# Nanobody designs against a bacterial HicB family antitoxin

The target was a HicB family antitoxin from a bacterial type II toxin-antitoxin system.

Target sequence: MATRKIDISYSESGHGWVARVTTTAPRKTSHVVRVSRAELERYGGGDVHELLRRSFEFLLDREANTSILPEFDLGTIERYFPEYRAAMKRS

Starting nanobody sequence: QVQLQESGGGLVQPGGSLRLSCAASGFTLSDVRLSWVRQAPGEGREWVSSIYGRSGSKYYADSVKGRFTIARDNVKNTLYLLMDSLKSDDTAVYYCARYTREGGRPSVSWGQGTQVTVSS

Predicted structure:
Amino acid sequence: MATRKIDISYSESGHGWVARVTTTAPRKTSHVVRVSRAELERYGGGDVHELLRRSFEFLLDREANTSILPEFDLGTIERYFPEYRAAMKRS
Amino acid sequence: QVQLQESGGGLVQPGGSLRLSCAASGFTLSDVRLSWVRQAPGEGREWVSSIYGRSGSKYYADSVKGRFTIARDNVKNTLYLLMDSLKSDDTAVYYCARYTREGGRPSVSWGQGTQVTVSS
Repeated sequence: MATRKIDISYSESGHGWVARVTTTAPRKTSHVVRVSRAELERYGGGDVHELLRRSFEFLLDREANTSILPEFDLGTIERYFPEYRAAMKRS
Repeated sequence: QVQLQESGGGLVQPGGSLRLSCAASGFTLSDVRLSWVRQAPGEGREWVSSIYGRSGSKYYADSVKGRFTIARDNVKNTLYLLMDSLKSDDTAVYYCARYTREGGRPSVSWGQGTQVTVSS
């Protein structure tokens, strides 16, 4: 039984959070993601860890992990995928 | 040189239908992600629908699901939005947009837009 693995660690930094997100397929990759408080609110509020997890599930449904930027602000996803905000606010 | 040109807008009664076209040049439709995005007067831009280049997967905003269909014609290099059961809330300028990577970064190209007006 194969499970898609998304490992997230984060810490508070300035006016938001900085996370390291590691994924495993098709290759092991690591990404630094910055989340501002405004971005958290824009994308549904709540738990930063859960937002990051859902964001990477969204990305991995649409592209290989090797296509995900190694470092980016969370809002960059919406510039690539205009449906992202709608997806994050759903459920 | 990348160009996108929308057409097919107009005035239509509620319940009516329209087909919007986006003629593309300077790139191959199947290589990129394409979207329709609309802007009603006094509002921000609202995503309507996307089609993914390689997979052909289609996505729709909840407000248009079941009424609008995104399609592309790779021979004519043209993106379409087929709009049925139009409502006054659909009144907006409709833009097609091309999403790609430039040097690993997101890049968005927009058309000039076509006006759709739904009025009783």

All structures and binding outcomes described here were computed predictions, and none came from an assay.

## Design 1: Arg101→Lys + Pro106→Val

With Arg101→Lys + Pro106→Val in the binder's CDR3, recognition of the target was predicted to deteriorate. Arg101 had formed a salt bridge with target Glu63 and a hydrogen bond to target Tyr80, while Pro106 had rested against target Arg79 and Tyr80. The variant could not be placed reliably, so its contacts offered no explanation. The starting sequence remained the incumbent, the best design so far and the basis for the next.

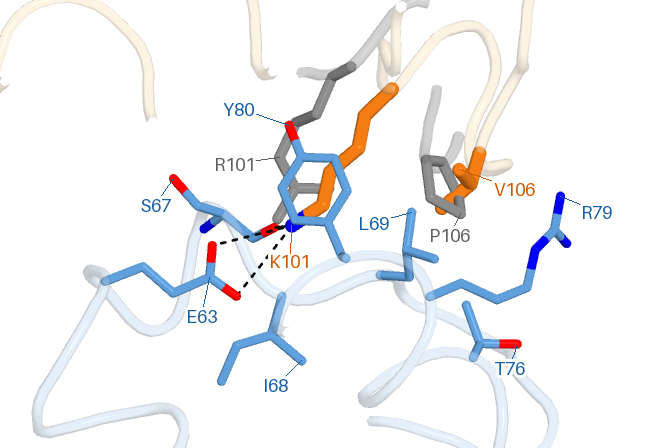
Arg101→Lys + Pro106→Val, with old side chains in gray, new ones in orange, and target residues including Glu63, Arg79 and Tyr80 in blue. Throughout, dashed lines are the polar contacts of just the one model drawn; the text counts only contacts that most of the models share.

## Design 2: Tyr99→His + Pro106→Val

When the binder carried Tyr99→His + Pro106→Val, its predicted affinity rose. In CDR3, His99 kept the tyrosine's contact with target Pro82, met target Tyr80 and hydrogen-bonded to the backbone of target Arg79. Val106 extended the proline's contacts to target Thr76. Binder Arg33, Arg101 and Val108 also gained packing, although Arg101 and the Gly104 backbone lost hydrogen bonds to target Tyr80. A closer overall fit plausibly outweighed those losses, and both mutations were carried forward.

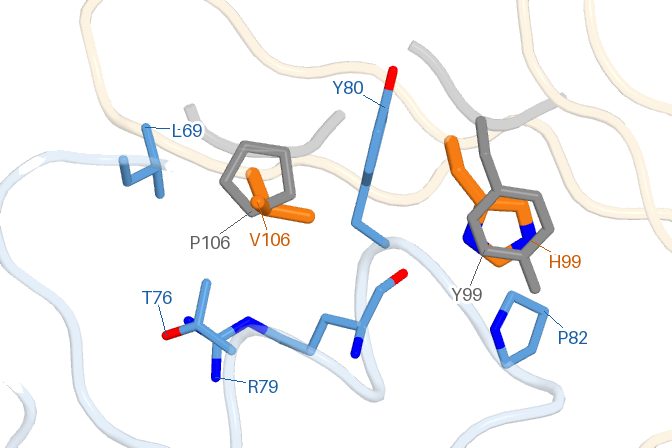
Tyr99→His + Pro106→Val beside target Thr76, Arg79, Tyr80 and Pro82.

## Design 3: Arg33→Leu

Arg33→Leu, in CDR1, gave a binder predicted to be looser than the incumbent. Leucine still lay against target Tyr80 and Phe81 and also reached Pro82, but could not reproduce the arginine's hydrogen bond to Tyr80. Binder Arg101, Val106 and Val108 lost contact with target Leu69, Thr76 and Arg79, respectively. In this background the added nonpolar contact apparently did not compensate, and the mutation was dropped.

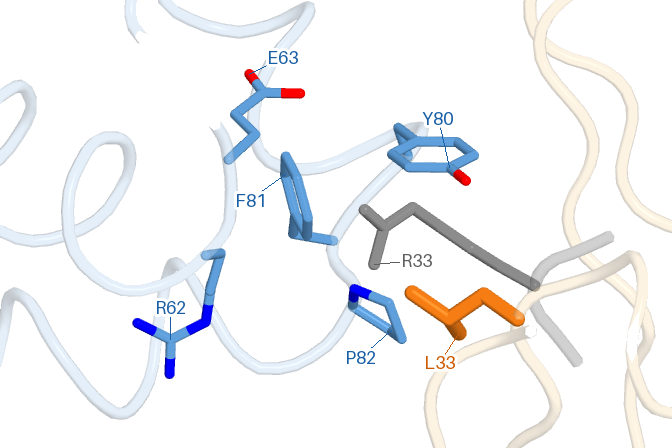
Arg33→Leu with target Tyr80, Phe81 and Pro82.

## Design 4: Ser57→Lys

In the Ser57→Lys variant, modelled recognition was about equal to that of the incumbent. This CDR2 serine had made no consistent contact, and lysine only grazed target Asp61. The opposite charges formed no salt bridge, suggesting that the position was too peripheral to contribute much. Serine was retained.

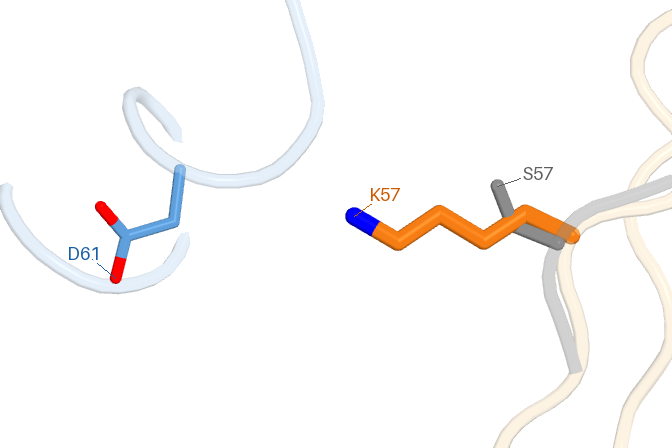
Ser57→Lys near target Asp61.

## Design 5: His99→Val + Arg101→Ile

Once His99→Val + Arg101→Ile was introduced, predicted recognition deteriorated sharply. Aliphatic side chains could supply neither the hydrogen bond from His99 to the target Arg79 backbone nor the polar links from Arg101 to target Glu63 and the Ser67 backbone. Their loss was a plausible cause, but no dependable binding arrangement emerged, and the mutations could not be judged separately. The incumbent stood.

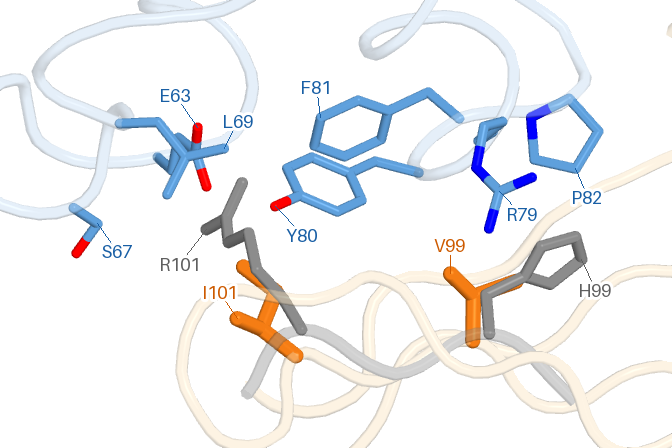
His99→Val + Arg101→Ile with target Glu63, Ser67, Arg79 and Tyr80.

## Design 6: His99→Tyr + Thr100→Phe

With His99→Tyr + Thr100→Phe in the binder, computed affinity fell steeply. Restoring tyrosine removed the histidine that had bonded to the target backbone, while phenylalanine replaced a CDR3 threonine that had only brushed target Tyr80. Adjacent bulky rings may have disturbed the loop, although the modelled complex was too uncertain to show this. Neither mutation was kept.

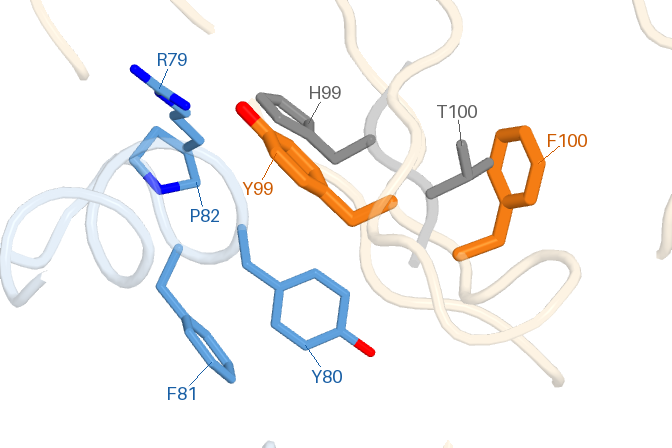
His99→Tyr + Thr100→Phe alongside target Arg79, Tyr80, Phe81 and Pro82.

## Design 7: His99→Trp

The His99→Trp binder was expected to be far looser than the incumbent. No reliable placement was found, and here a single mutation was responsible. Tryptophan is aromatic and can donate a hydrogen bond, but its larger ring system probably could not fit where histidine had met target Arg79, Tyr80 and Pro82. Histidine stayed.

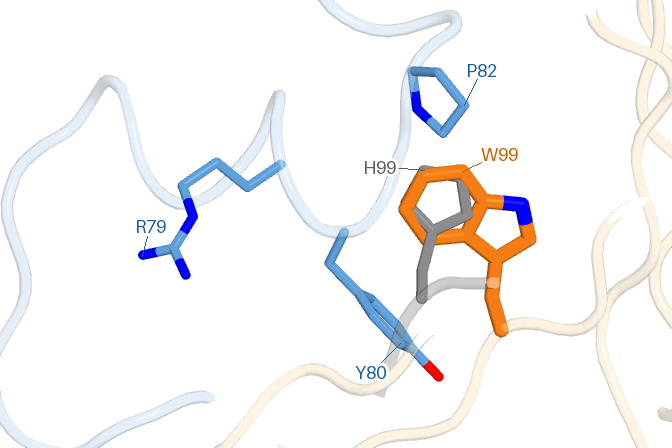
His99→Trp beside target Arg79, Tyr80 and Pro82.

## Design 8: Arg101→Lys

In the Arg101→Lys variant, predicted recognition improved over the incumbent. Like arginine, lysine formed a salt bridge with target Glu63, hydrogen-bonded to the target Ser67 backbone and lay along target Leu69 and Tyr80. The contacts therefore did not explain the gain, but Lys101 was carried forward.

This sequence differed from design 1 only in having histidine rather than tyrosine at position 99. The comparison thus isolated a predicted benefit of His99 in the presence of Lys101 and Val106.

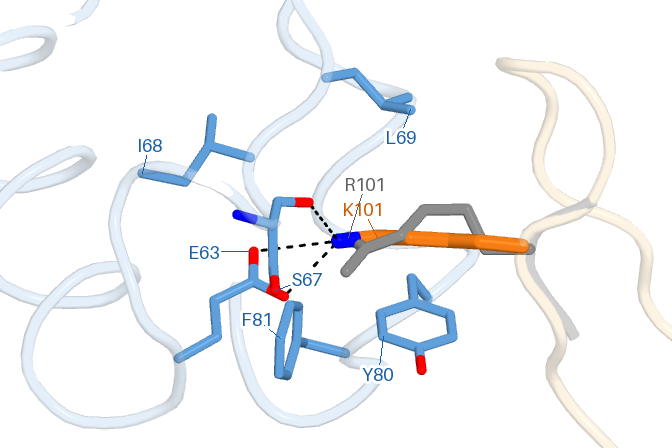
Arg101→Lys among target Glu63, Ser67, Leu69 and Tyr80.

## Design 9: His99→Thr + Ser107→Gly

After His99→Thr + Ser107→Gly, recognition was predicted to deteriorate greatly, and the complex could not be modelled with confidence. Threonine may have been too short to replace the histidine's packing and backbone hydrogen bond. Ser107 had made only glancing contact with target Arg79, but glycine could have made CDR3 more flexible. The two effects could not be separated, and both mutations were discarded.

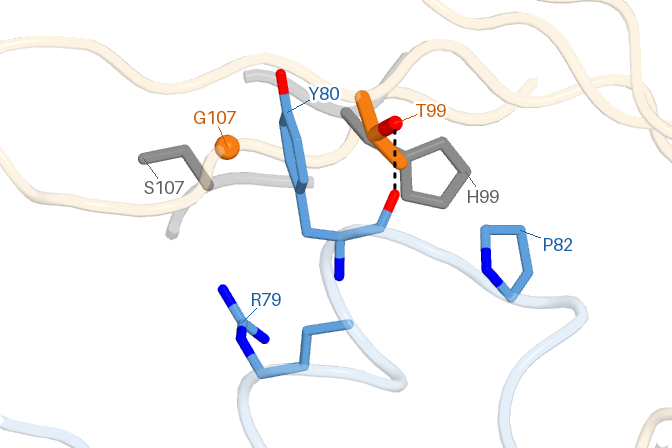
His99→Thr + Ser107→Gly with target Arg79, Tyr80 and Pro82.

## Design 10: Lys101→Leu + Gly104→Lys

When the binder carried Lys101→Leu + Gly104→Lys, its modelled affinity fell. Leu101 preserved packing with target Leu69 and Tyr80 but lost the salt bridge to Glu63 and the hydrogen bond to the Ser67 backbone. Lys104, like the glycine before it, merely skimmed target Leu69, and binder Val106 lost contact with target Thr76. A positive charge elsewhere in CDR3 apparently could not replace one at position 101. The incumbent was unchanged.

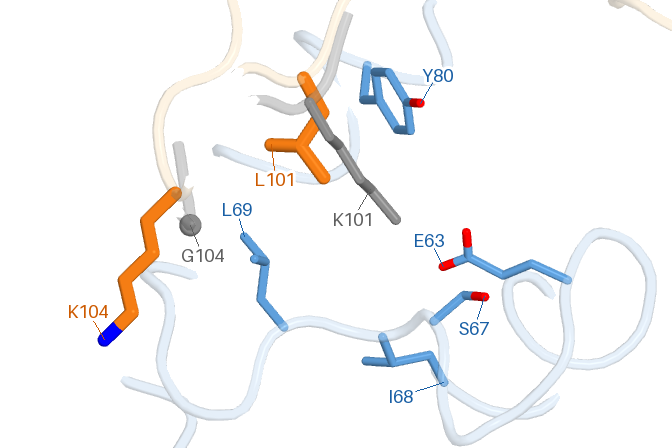
Lys101→Leu + Gly104→Lys near target Glu63, Ser67, Leu69 and Tyr80.

## Design 11: Arg33→Leu + Thr100→Val

Arg33→Leu + Thr100→Val yielded a binder predicted to be tighter than the incumbent, and both mutations were adopted. Position 33 kept its contact with target Phe81 and exchanged Tyr80 for Pro82. Val100, like threonine, hardly reached target Tyr80.

Leucine had fared worse in design 3, where it replaced an arginine hydrogen-bonded to target Tyr80. That bond was already absent from the Lys101 incumbent, so removing arginine may have cost less. Val100 might also have helped by shaping the loop, and neither mutation could be credited alone.

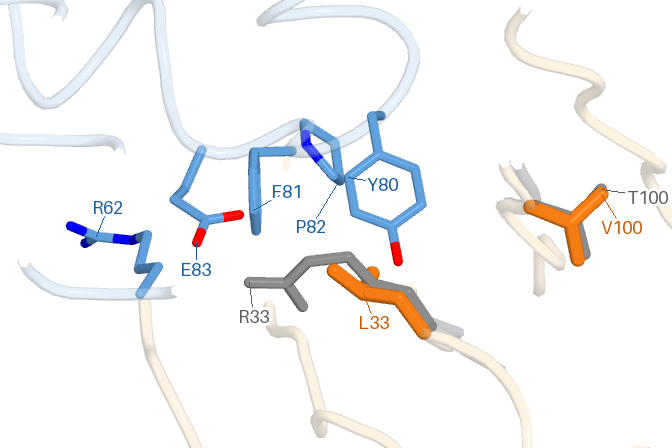
Arg33→Leu + Thr100→Val beside target Tyr80, Phe81 and Pro82.

## Design 12: Leu33→Ile

In the Leu33→Ile variant, computed recognition was better than in the incumbent. Isoleucine retained the contacts with target Phe81 and Pro82 and added Tyr80. Binder Ser35 now met target Pro82, and binder Tyr59 met target Glu83. Because the two side chains are isomers, the gain suggested a matter of shape, with branching nearer the backbone better suiting this nonpolar patch. Ile33 was carried forward.

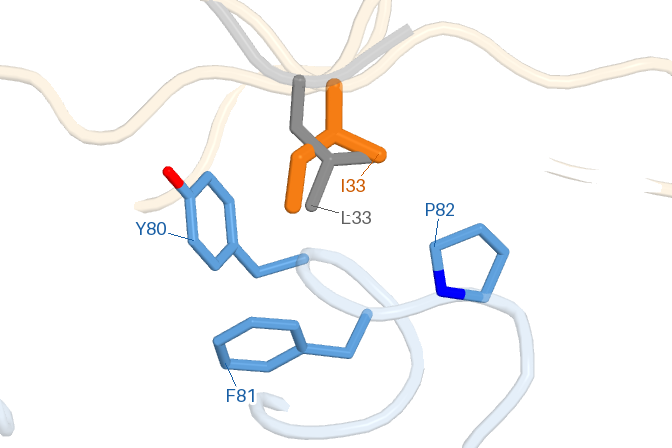
Leu33→Ile with target Tyr80, Phe81 and Pro82.

## Design 13: Ile33→Val + Gly104→Pro

With Ile33→Val + Gly104→Pro, recognition was expected to deteriorate. The shorter valine reached only target Tyr80. Binder Ser35 and Trp47 lost contact with target Pro82 and Ala86, respectively, and binder Ser50 lost its hydrogen bond to target Glu83. Pro104 remained at the fringe of target Leu69. Incomplete packing at position 33 was a plausible cause, although proline could also have constrained CDR3. Neither mutation was retained.

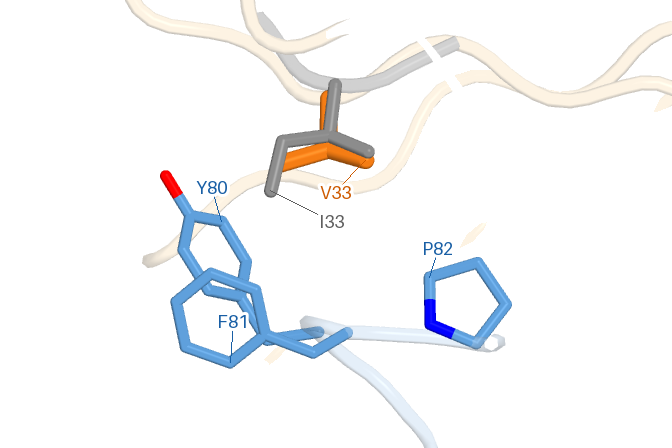
Ile33→Val beside target Tyr80, Phe81 and Pro82.

## Design 14: Ile33→Lys

When the binder bore Ile33→Lys, its predicted affinity fell far below the incumbent's. Lysine stayed against target Tyr80 and Phe81, and even added a hydrogen bond to the Tyr80 backbone and a salt bridge with target Glu83. However, it no longer reached target Pro82, and binder Ser35, Trp47 and Ser50 lost the same contacts as in design 13. The new polar interactions probably could not repay those losses and the cost of partly burying a charge. Isoleucine stayed.

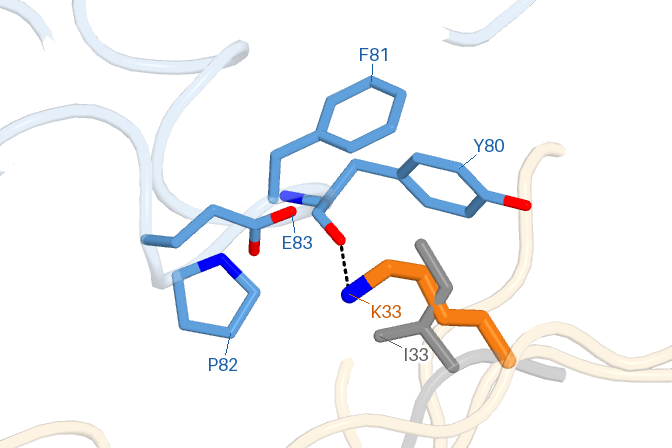
Ile33→Lys with target Tyr80, Phe81, Pro82 and Glu83.

## Design 15: Ile33→Met

The Ile33→Met binder was computed to be looser than the incumbent. Methionine touched target Tyr80, Phe81 and Pro82, as isoleucine had, but the contacts of binder Ser35 with target Pro82 and binder Tyr59 with target Glu83 disappeared. A flexible, unbranched chain seemed to support the surrounding interface less well, despite being hydrophobic. The mutation was set aside.

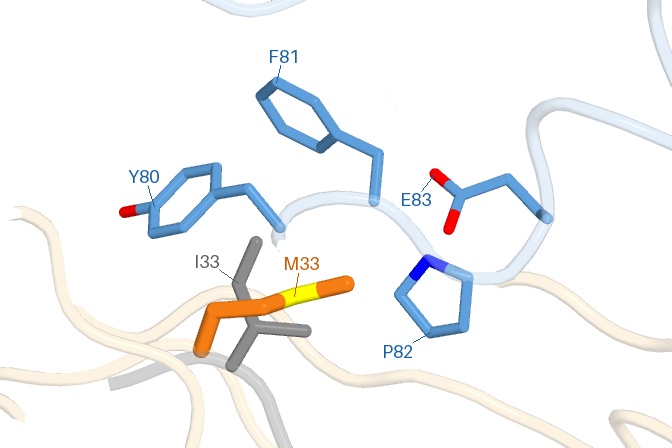
Ile33→Met alongside target Tyr80, Phe81, Pro82 and Glu83.

## Design 16: Ser50→Arg + Lys101→Ala

In the Ser50→Arg + Lys101→Ala variant, predicted recognition was poorer than in the incumbent. Ser50, in CDR2, had touched target Pro82 and hydrogen-bonded to Glu83. Arginine instead lay against target Tyr80 and Phe81 and bonded to the Tyr80 backbone. Ala101 kept none of the lysine's contacts.

The binder also shifted on the target. Its framework residues Arg45 and Trp47 gained contacts, while Ile33 lost target Phe81 and Pro82, and Ser35 lost Pro82. Added bulk at position 50, the missing salt bridge at position 101, or both could have been responsible. The incumbent was retained.

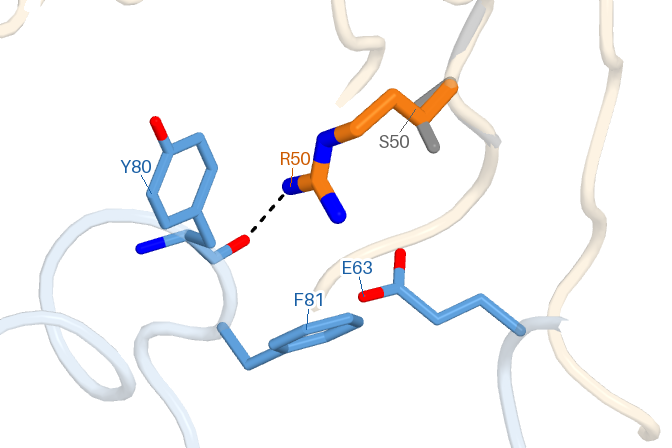
Ser50→Arg, with the old binder superimposed on the new pose, near target Glu63, Tyr80 and Phe81.

## The final design and the target's preferences

Design 12 was the best overall, with a confidently modelled interface and far better predicted binding than the starting nanobody. Its net mutations were Arg33→Ile + Tyr99→His + Thr100→Val + Arg101→Lys + Pro106→Val.

Final sequence: QVQLQESGGGLVQPGGSLRLSCAASGFTLSDVILSWVRQAPGEGREWVSSIYGRSGSKYYADSVKGRFTIARDNVKNTLYLLMDSLKSDDTAVYYCARHVKEGGRVSVSWGQGTQVTVSS

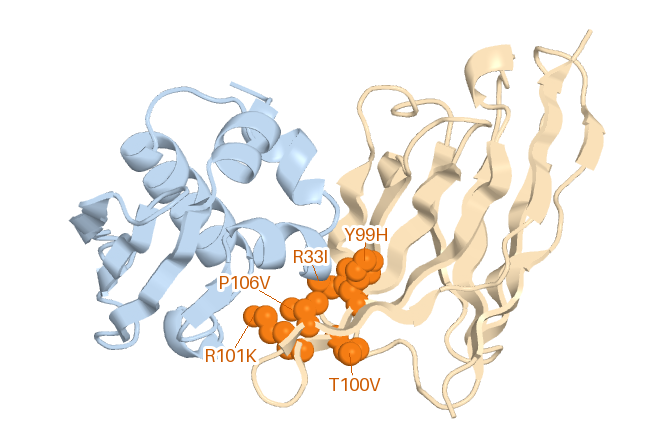
The whole final complex, with the target in pale blue, the binder in pale orange and the side chains that differ from the start as orange spheres.

The predictions favored a binder fitted closely around the target segment from Arg79 to Glu83. Binder position 33 was best served by a branched hydrophobic residue, isoleucine, spanning target Tyr80, Phe81 and Pro82. Position 99 favored histidine, a compact ring able to bond to the target Arg79 backbone. Position 101 favored a positive side chain reaching target Glu63 and the Ser67 backbone, with lysine ahead of arginine.

Around this core, binder Val106 and Val108 lay against target Arg79, and framework Trp47 covered target Pro82, Glu83 and Ala86. In CDR2, Ser50 and Tyr52 hydrogen-bonded to target Glu83, while Tyr52 and Tyr59 engaged target Arg62. Binder Asp62 paired with target Arg90, near the like charge of binder Lys65. None of these supporting positions was varied alone.

The predictions argued against replacing His99, removing the charge at position 101, or placing lysine or methionine at position 33. Valine at 33 and arginine at 50 were also disfavored, though only tested alongside other mutations. Above all, they favored preserving the packing around target Pro82 over adding polar contacts at its expense.